Engineer: The surface in question belongs to a bacterial enamine/imine deaminase, and a 74-residue minibinder covers part of it. Before going through mutations one by one, what does that surface look like? Here are the two sequences.

Target, enamine/imine deaminase: MSHGIEHIDVNGWLPTATIHNGIAYLSGVVPAEGTSVAAQTRSVLDQIDGRLARCGTSKKYLLEVSIWLSDISTFGEMNPVYIEWLHGIPPPARACVEAKLARPEWTVEIRVNAVVPK

Starting binder: SRRALRERVVAELRAAGYRQVPPPRDTGRVLQFEVPESEARALADRYSSPERPDTVAAPMRQGDRTYLYVVLER

The predicted pose of the binder on its target:
Amino acid sequence: MSHGIEHIDVNGWLPTATIHNGIAYLSGVVPAEGTSVAAQTRSVLDQIDGRLARCGTSKKYLLEVSIWLSDISTFGEMNPVYIEWLHGIPPPARACVEAKLARPEWTVEIRVNAVVPK
Amino acid sequence: SRRALRERVVAELRAAGYRQVPPPRDTGRVLQFEVPESEARALADRYSSPERPDTVAAPMRQGDRTYLYVVLER
Repeated sequence: MSHGIEHIDVNGWLPTATIHNGIAYLSGVVPAEGTSVAAQTRSVLDQIDGRLARCGTSKKYLLEVSIWLSDISTFGEMNPVYIEWLHGIPPPARACVEAKLARPEWTVEIRVNAVVPK
Repeated sequence: SRRALRERVVAELRAAGYRQVPPPRDTGRVLQFEVPESEARALADRYSSPERPDTVAAPMRQGDRTYLYVVLER
């Protein structure tokens, strides 16, 4: 742990997360499967659930969610999946914007940070 | 207490035959078990259900192995 910063699952140059002062900052998550925007959003959110759990937290503790869509017109395909994923949880702060993603087949990338309770 | 909750969850999963693995953050808040891929979602749902308000769980595949992470929320 360097400078009070914990690094989770460092694999070369990219960790799953960094943790400092009880807050986990996850690396951006891209789809592992799915061809539709809805399916890719599901893939990303399932991965986020696992990565939050590895940090000792869950989506219950989300502070901020950043969403990048390769095509902003697909907002209506992404948003219902996201809303259902948060069912029963006060929504975190969110931004959703368009961006060219690192691979052409990716339609969505999501990055979160969350409190890690003691 | 978290210790009592942890002991109960560990006992349940060990009795079901799953192997505990040291978690990446050993703070006592997260448990990690190796589980069959075919069972992972159902296990995660069980420990995330409203009937278990003190746990939440998620599966994660790492290579050819599948793990269950159980977070103790107490």

Analyst: The covered patch centres on a target helix containing Asp46, Gln47, Asp49, Gly50, Arg51, Ala53, Arg54 and Cys55. Beside it lie the loop residues Gly56, Thr57 and Ser58, then Lys60 and Tyr61. Target strand residues Glu6, Ile8 and Ile19 form one edge, and the chain end, Val116 to Lys118, forms another. So the patch mixes small residues, exposed charges and a little greasy surface.

The binder meets it mainly with loops and strands. Its Arg25 pairs with the target's Glu6, its Arg29 hydrogen-bonds to the backbone of Gly56, and its Val71 sits against Ala53 and Gly56. Structures and outcomes alike are computed: whether a mutation helps, hurts or leaves binding alone is a model's judgement, not a measurement.

Engineer: Start with a triple variant on the loop, strand 1 and strand 2. If R29M + V30M + A58R were made, would predicted binding to the target suffer?

Analyst: Yes, it would suffer badly, by prediction. In the parent sequence, Arg29 bonds to the backbone of the target's Gly56 and rests on Pro117, Val30 touches Gly56, and Ala58 sits against Asp49. The variant has no reliable modelled pose, so its new contacts can't be read. One likely factor is that methionine can't replace arginine's charge or hydrogen bonding, but the three mutations aren't separated.

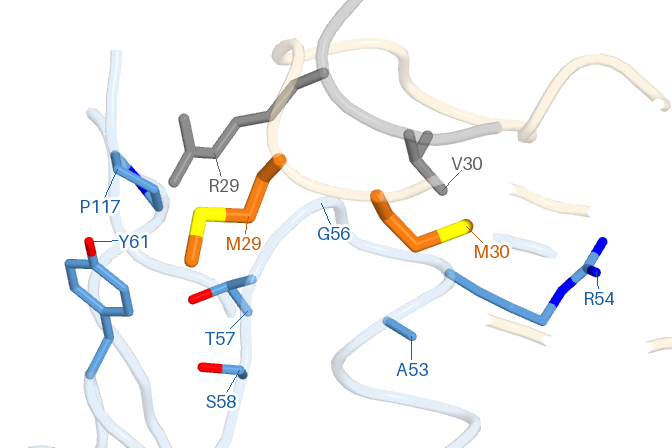
R29M and V30M on the binder, near target residues including Gly56 and Pro117; the old side chains are gray, the new ones orange and the target's residues blue. In every panel, a dashed line is a polar contact in that particular model; a bond that most other predictions lack is treated as absent in the text.

Engineer: Now helix 1, the same loop position and strand 2. Does R2N + R29H + V56I improve predicted binding, or is it a liability?

Analyst: Neither; it's predicted to be neutral, so the parent sequence stays. Arg2 hydrogen-bonds to the backbone of the target's Lys118, and Asn2 loses that contact. His29 gives up Gly56 but bonds to the Lys118 backbone itself, while still touching Pro117. Ile56 reaches Ser58, Lys59 and Lys60, where Val56 only grazes Ser58. The gains and losses plausibly offset each other.

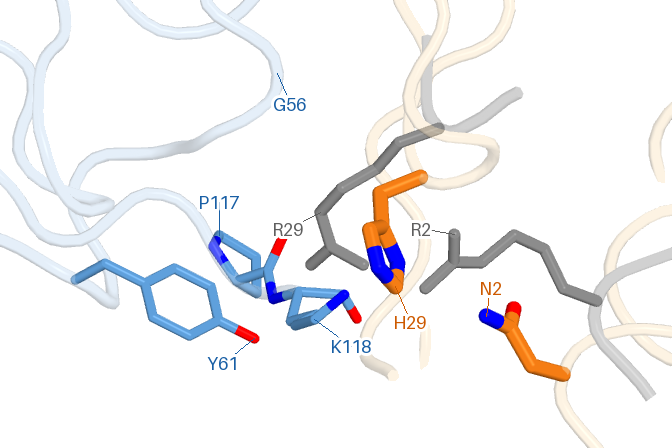
R29H and R2N on the binder, with the target's Gly56, Tyr61, Pro117 and Lys118.

Engineer: Two loop positions and strand 3 next. Is R25N + R29V + V71L a predicted upgrade?

Analyst: No, a steep predicted downgrade. Arg25 forms a salt bridge with the target's Glu6 and lies along Ile8, Ile19 and Cys55. Asparagine is shorter and uncharged, so it can't keep that salt bridge, and Val29 can't hydrogen-bond through its side chain as Arg29 does. Those losses probably contribute, but with no dependable pose, the share due to each mutation, Leu71 included, is unknown.

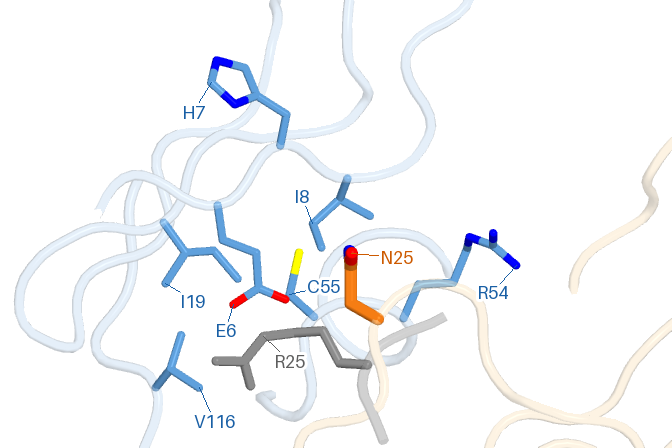
R25N laid onto the earlier design's pose, near the target's Glu6, Ile8, Ile19 and Cys55.

Engineer: Does R29W + V71S + E73D compromise predicted binding relative to the parent sequence?

Analyst: Yes, it compromises it severely in the predictions. Besides the Arg29 and Val71 contacts, this variant alters Glu73, a loop residue that hydrogen-bonds to the target's Ser58 and pairs with Lys60. Aspartate keeps the negative charge on a shorter side chain, so reach may matter there. The model finds no trustworthy bound arrangement, and nothing here isolates one mutation as the cause.

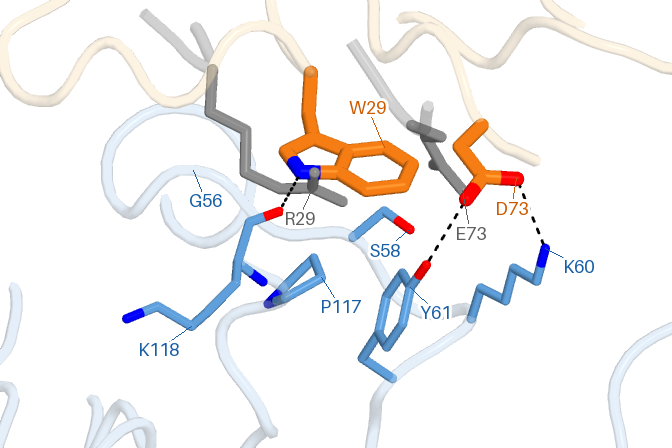
R29W and E73D on the binder, near the target's Gly56, Ser58, Lys60 and Pro117.

Engineer: Then a single mutation on strand 3. How would you characterise the predicted impact of V71K on the bound state?

Analyst: The bound state is strongly destabilised, according to the model. Because V71K stands alone, the loss belongs to it. Val71 is a compact, nonpolar residue against the target's Ala53 and Gly56. Lysine brings length and a positive charge, which probably suits that small surface poorly. The pose is too uncertain to show where the lysine goes.

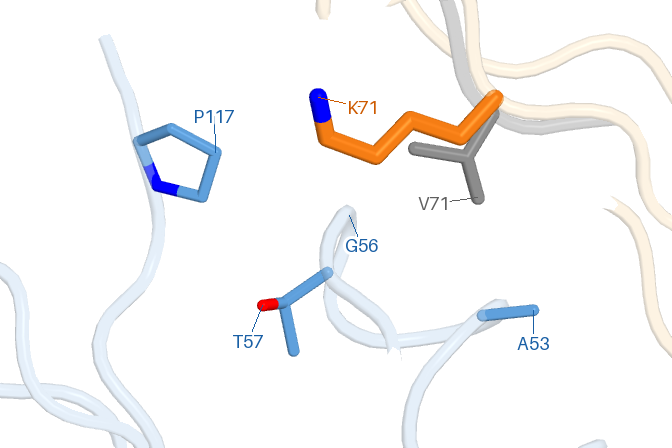
V71K on the binder, with the target's Ala53, Gly56, Thr57 and Pro117.

Engineer: Over to strand 2. If P59E were made, would predicted binding to the target suffer?

Analyst: No, binding is predicted to improve, and P59E is carried into the parent sequence. The contacts don't explain why. Both Pro59 and Glu59 only graze the target's Gly50. Elsewhere, the binder's Gln32 gains a hydrogen bond to Arg54, while Met60 loses its contact with that same arginine.

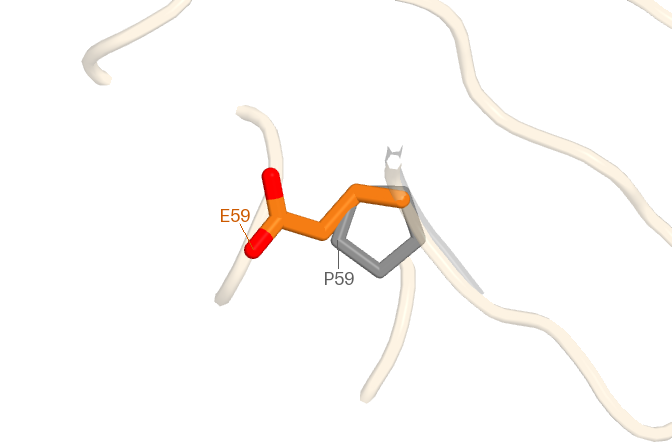
P59E on the binder, with no target residue close enough to be drawn.

Engineer: With Glu59 in place, consider its neighbour. Does M60Y improve predicted binding, or is it a liability?

Analyst: It's a predicted liability. Met60 touches the target's Gly50 and Arg51; Tyr60 keeps Gly50 but shifts to Arg54. Around it, Arg25 loses a hydrogen bond to the Cys55 backbone, Gln62 loses one to Arg54, and Val71 loses Gly56. The bulkier aromatic ring probably costs more in neighbouring contacts than it gains.

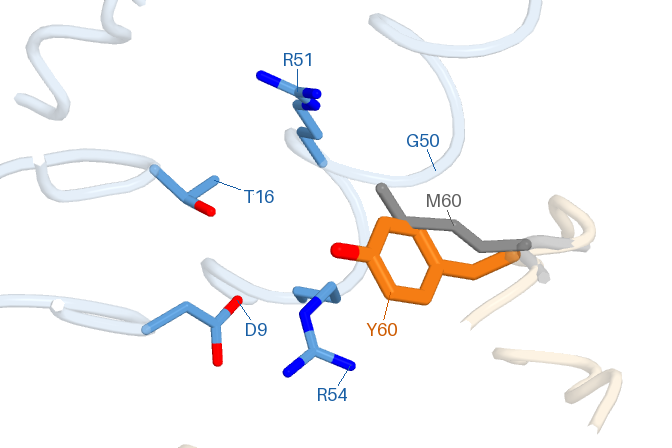
M60Y on the binder, near the target's Gly50, Arg51 and Arg54.

Engineer: Back to Met60, then. Is R29F + V56P + Y69G a predicted upgrade?

Analyst: No, a large predicted downgrade. Tyr69, on strand 3, sits against the target's Ala53 and Arg54 and hydrogen-bonds to Arg54. Glycine has no side chain to do either, which is a likely part of the loss. Phe29 also lacks arginine's polar group, and Pro56 replaces a valine that touches Ser58. There is no dependable pose, so the blame stays shared.

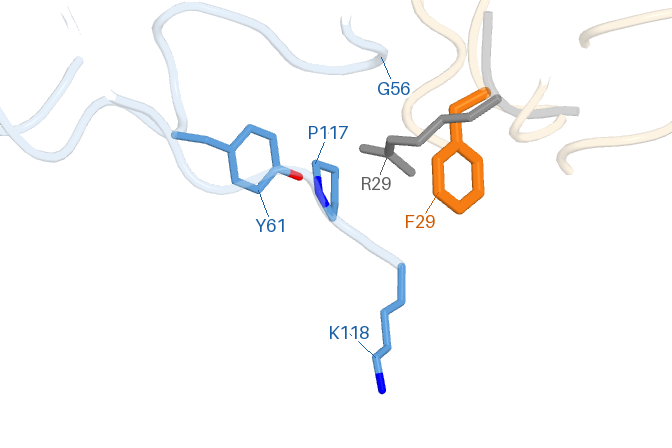
R29F on the binder, with the target's Gly56, Tyr61, Pro117 and Lys118.

Engineer: Does Q62F, on strand 2, compromise predicted binding relative to the parent sequence?

Analyst: Yes, it's expected to compromise it. Gln62 hydrogen-bonds to the target's Arg54. Phe62 still touches that arginine, but its side chain can't hydrogen-bond. A greasy ring beside a polar, charged neighbour is probably a poor exchange.

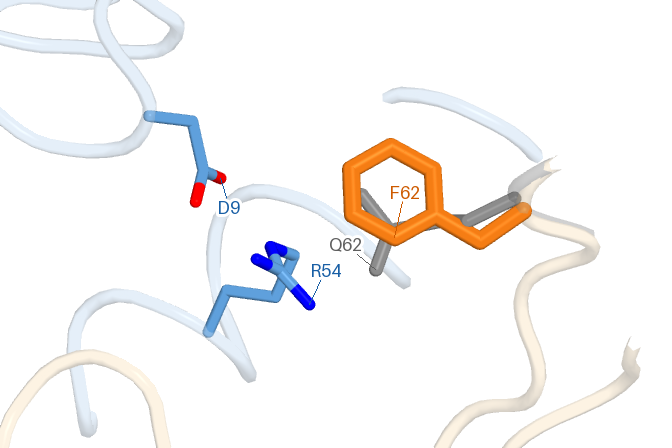
Q62F on the binder, with the target's Asp9 and Arg54.

Engineer: A smaller change, also on strand 2: how would you characterise the predicted impact of A58S on the bound state?

Analyst: The bound state is strongly destabilised in the predictions, and this mutation is alone. Ala58 rests against the target's Asp49. Serine is only slightly larger but adds a polar group, and the model no longer settles on a reliable pose. The known contacts don't explain so large a loss from so small a change.

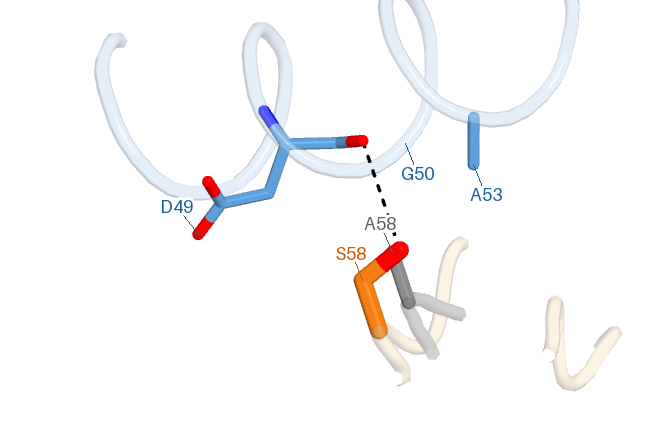
A58S on the binder, with the target's Asp49, Gly50 and Ala53.

Engineer: If V56Q + M60H + E73L were made, would predicted binding to the target suffer?

Analyst: Yes, binding is predicted to suffer. Gln56 still touches the target's Ser58, His60 trades Gly50 and Arg51 for Arg54, and Leu73 touches Lys60 and Tyr61 where Glu73 hydrogen-bonds to Tyr61. Val71 gains Thr57, but Arg29 loses its bond to the Gly56 backbone, and Gln32 and Gln62 both lose theirs to Arg54. Fewer polar links plausibly explain the drop, though no single mutation can be blamed.

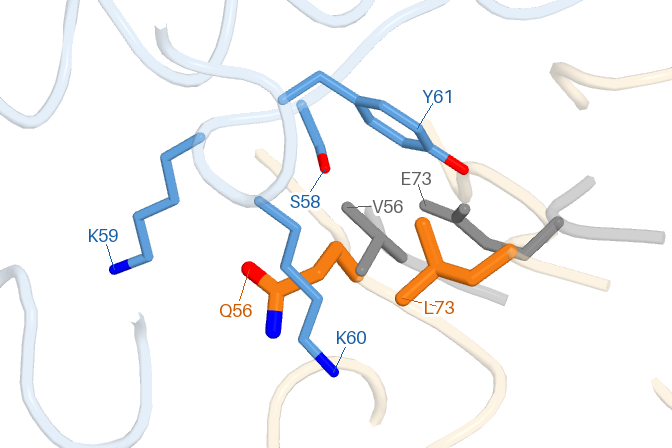
E73L and V56Q on the binder, with the target's Ser58, Lys59, Lys60 and Tyr61.

Engineer: Tyrosine at position 60 again, now with a loop and a strand 1 mutation. Does V21L + Q32A + M60Y improve predicted binding, or is it a liability?

Analyst: It improves predicted binding, and all three mutations enter the parent sequence. The contacts don't show why. Leu21, like Val21, has no steady target contact; Ala32 gives up a hydrogen bond to the target's Arg54; Tyr60 again swaps Arg51 for Arg54. Val30 and Gln62 lose contacts too. M60Y alone is unfavourable in this same parent, so the gain must depend on Leu21, Ala32 or both, perhaps in combination with Tyr60.

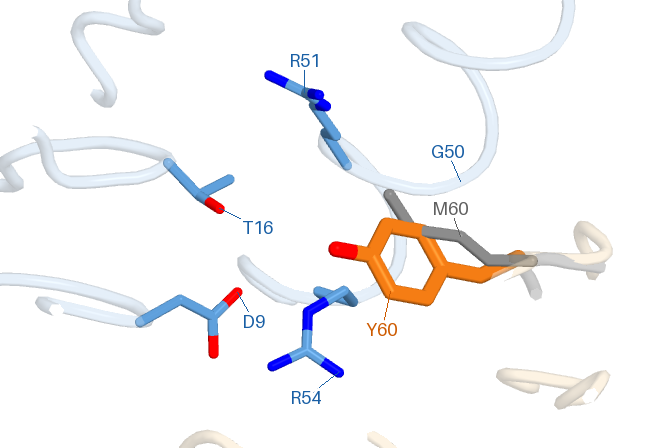
M60Y on the binder, near the target's Gly50, Arg51 and Arg54.

Engineer: The parent sequence now has Leu21, Ala32, Glu59 and Tyr60. Is Y60L a predicted upgrade?

Analyst: Yes, a predicted upgrade, and Leu60 is carried forward. Tyr60 touches the target's Gly50 and Arg54; Leu60 touches Gly50 and Arg51, and Val30 regains Gly56. A compact nonpolar side chain probably fits here better than a large aromatic one. This compares leucine with tyrosine only, not with the original methionine.

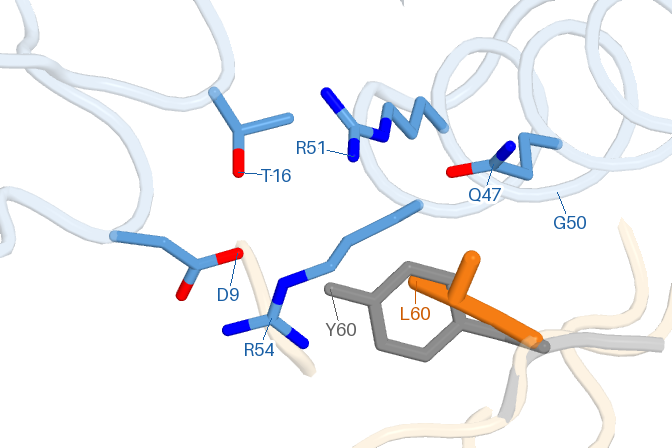
Y60L on the binder, near the target's Gln47, Gly50, Arg51 and Arg54.

Engineer: Does R29Y + L60H + E73M compromise predicted binding relative to the parent sequence?

Analyst: Yes, it compromises it heavily in the model. Arg29 now bonds to the backbones of the target's Gly56 and Pro117, and Tyr29 keeps no steady contact. His60 leaves Gly50 and Arg51 for Arg54. Met73 still touches Tyr61 but, being uncharged, can't keep the salt bridge with Lys60. Val30 loses Gly56 as well. Lost charge and hydrogen bonding likely matter, in proportions this variant can't reveal.

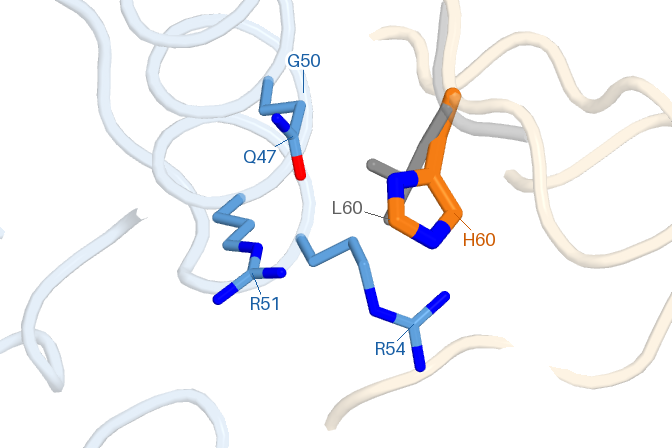
L60H on the binder, with the target's Gln47, Gly50, Arg51 and Arg54.

Engineer: And position 60 by itself: how would you characterise the predicted impact of L60S on the bound state?

Analyst: The bound state is destabilised, by prediction. Leu60 covers the target's Gly50 and Arg51, whereas Ser60 only brushes Arg54. Tyr69 also loses its hydrogen bond to Arg54. Serine is smaller and more polar, so the likely cost is lost nonpolar contact.

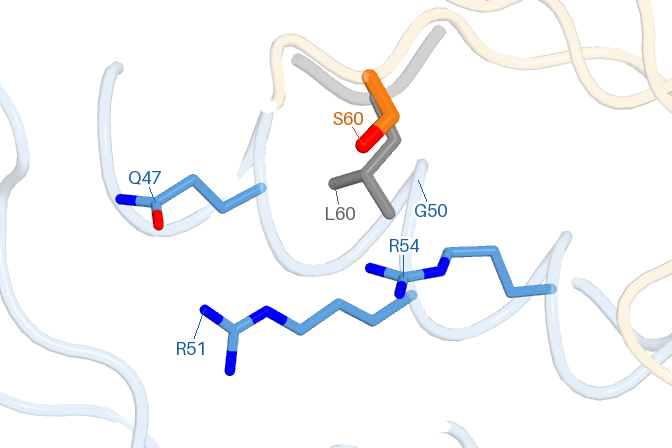
L60S on the binder, with the target's Gln47, Gly50, Arg51 and Arg54.

Engineer: If R3E + L60Y + Q62F were made, would predicted binding to the target suffer?

Analyst: Yes, it's predicted to suffer. Position 3, on helix 1, has no steady target contact with either residue. Tyr60 touches the target's Gly50, Arg51 and Arg54, more than Leu60 does, yet the variant still loses ground. Gln62 grazes Asp9 in this parent, and Phe62 holds nothing steadily. Bulky rings at 60 and 62 probably fit poorly, but the effect of Glu3 isn't separated.

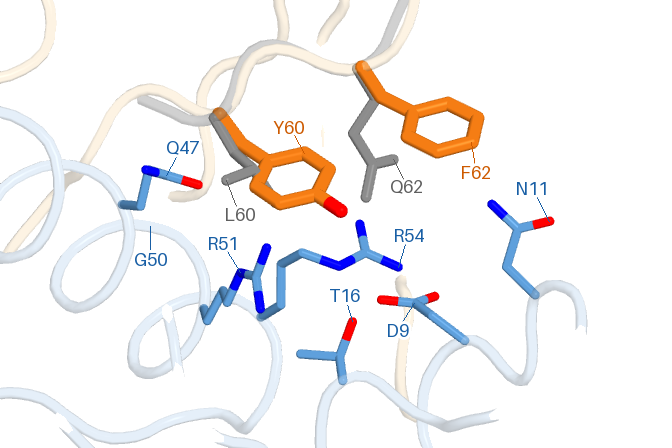
L60Y and Q62F on the binder, near target residues including Asp9, Gly50, Arg51 and Arg54.

Engineer: Is R29W + R41N + V71N a predicted upgrade?

Analyst: No, a severe predicted downgrade. Arg41, on helix 2, forms a salt bridge with the target's Asp46, which uncharged asparagine can't maintain. Trp29 replaces the arginine that bonds to the Gly56 and Pro117 backbones, and Asn71 puts a polar group where Val71 meets Ala53, Gly56 and Thr57. Any of these could contribute; the model gives no dependable pose to tell them apart.

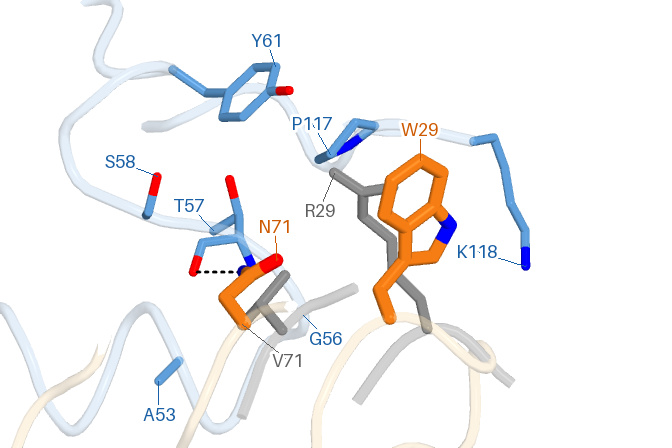
R29W and V71N on the binder, near the target's Ala53, Gly56, Thr57 and Pro117.

Engineer: Does Q62F alone, in the current parent sequence, compromise predicted binding?

Analyst: Yes, the model expects it to. Gln62 has no hydrogen bond to lose here; it only grazes the target's Asp9, and Phe62 only grazes Asn11. The contacts therefore say little, but a nonpolar ring among polar target residues is a plausible mismatch.

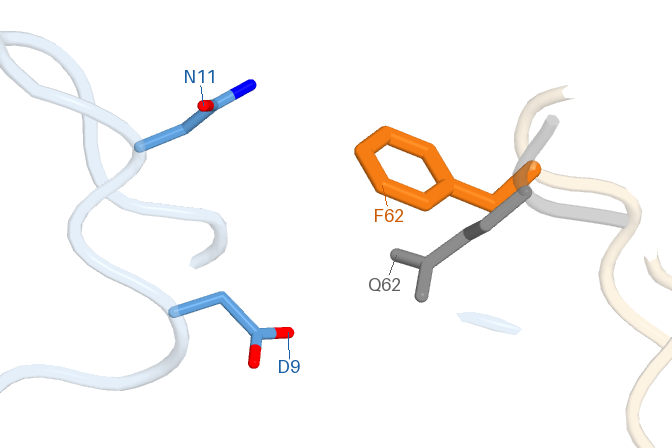
Q62F on the binder, with the target's Asp9 and Asn11.

Engineer: And helix 1: how would you characterise the predicted impact of R2E on the bound state?

Analyst: The bound state is destabilised in the predictions. Arg2 hydrogen-bonds to the backbone of the target's Lys118, and Glu2 makes no steady contact. Losing that bond is the likely cost. Asn2 loses it too in the neutral triple variant, but there His29 bonds to the same backbone and may compensate.

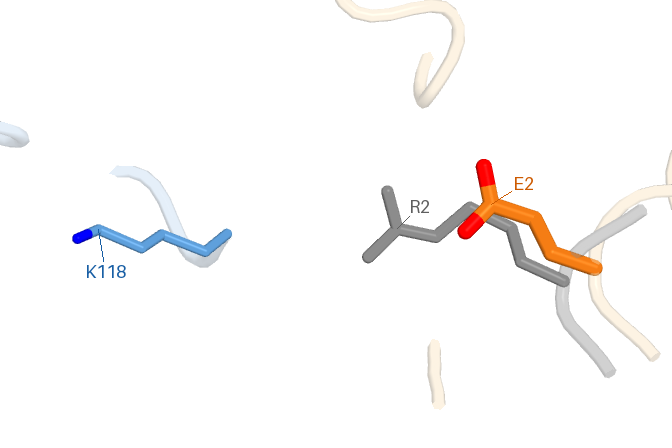
R2E on the binder, with the target's Lys118.

Engineer: Which sequence does that leave as the overall best?

Analyst: The one carrying V21L, Q32A, P59E and M60L, predicted to bind far better than the starting design.

Best design: SRRALRERVVAELRAAGYRQLPPPRDTGRVLAFEVPESEARALADRYSSPERPDTVAAELRQGDRTYLYVVLER

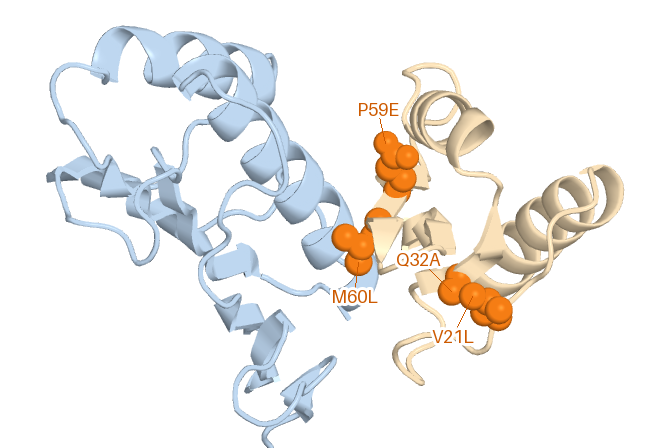
The whole final complex, with the target pale blue, the binder pale orange, and the side chains that differ from the start as orange spheres.

Engineer: What, then, does this target want from a binder?

Analyst: The predictions favor arginine at the charged and backbone-facing edges. Arg25 pairs with the target's Glu6, Arg41 with Asp46, and Arg29 and Arg2 reach backbone groups around Gly56, Pro117 and Lys118. At 29, every variant with a nonpolar or aromatic replacement loses heavily, always alongside other mutations; histidine appears only in the neutral one. At 2, glutamate alone is unfavourable.

Facing the target's helix, small or compact nonpolar residues do best. Val71 should avoid lysine, and Ala58 should avoid even serine. At 60, leucine beats tyrosine and serine directly; histidine appears only in losing combinations, and methionine is never compared in the same background.

Keep Gln62 rather than phenylalanine, which loses on its own in two different parents. Keep Tyr69 for Arg54, and Glu73 for Lys60 and Tyr61, though their replacements are tested only in groups. Glu59 helps for reasons the contacts don't show, and credit for Leu21 and Ala32 remains unresolved.

In short, the predictions favor matching charge at the rim, staying compact and nonpolar over the helix, and avoiding bulky rings at 60 and 62.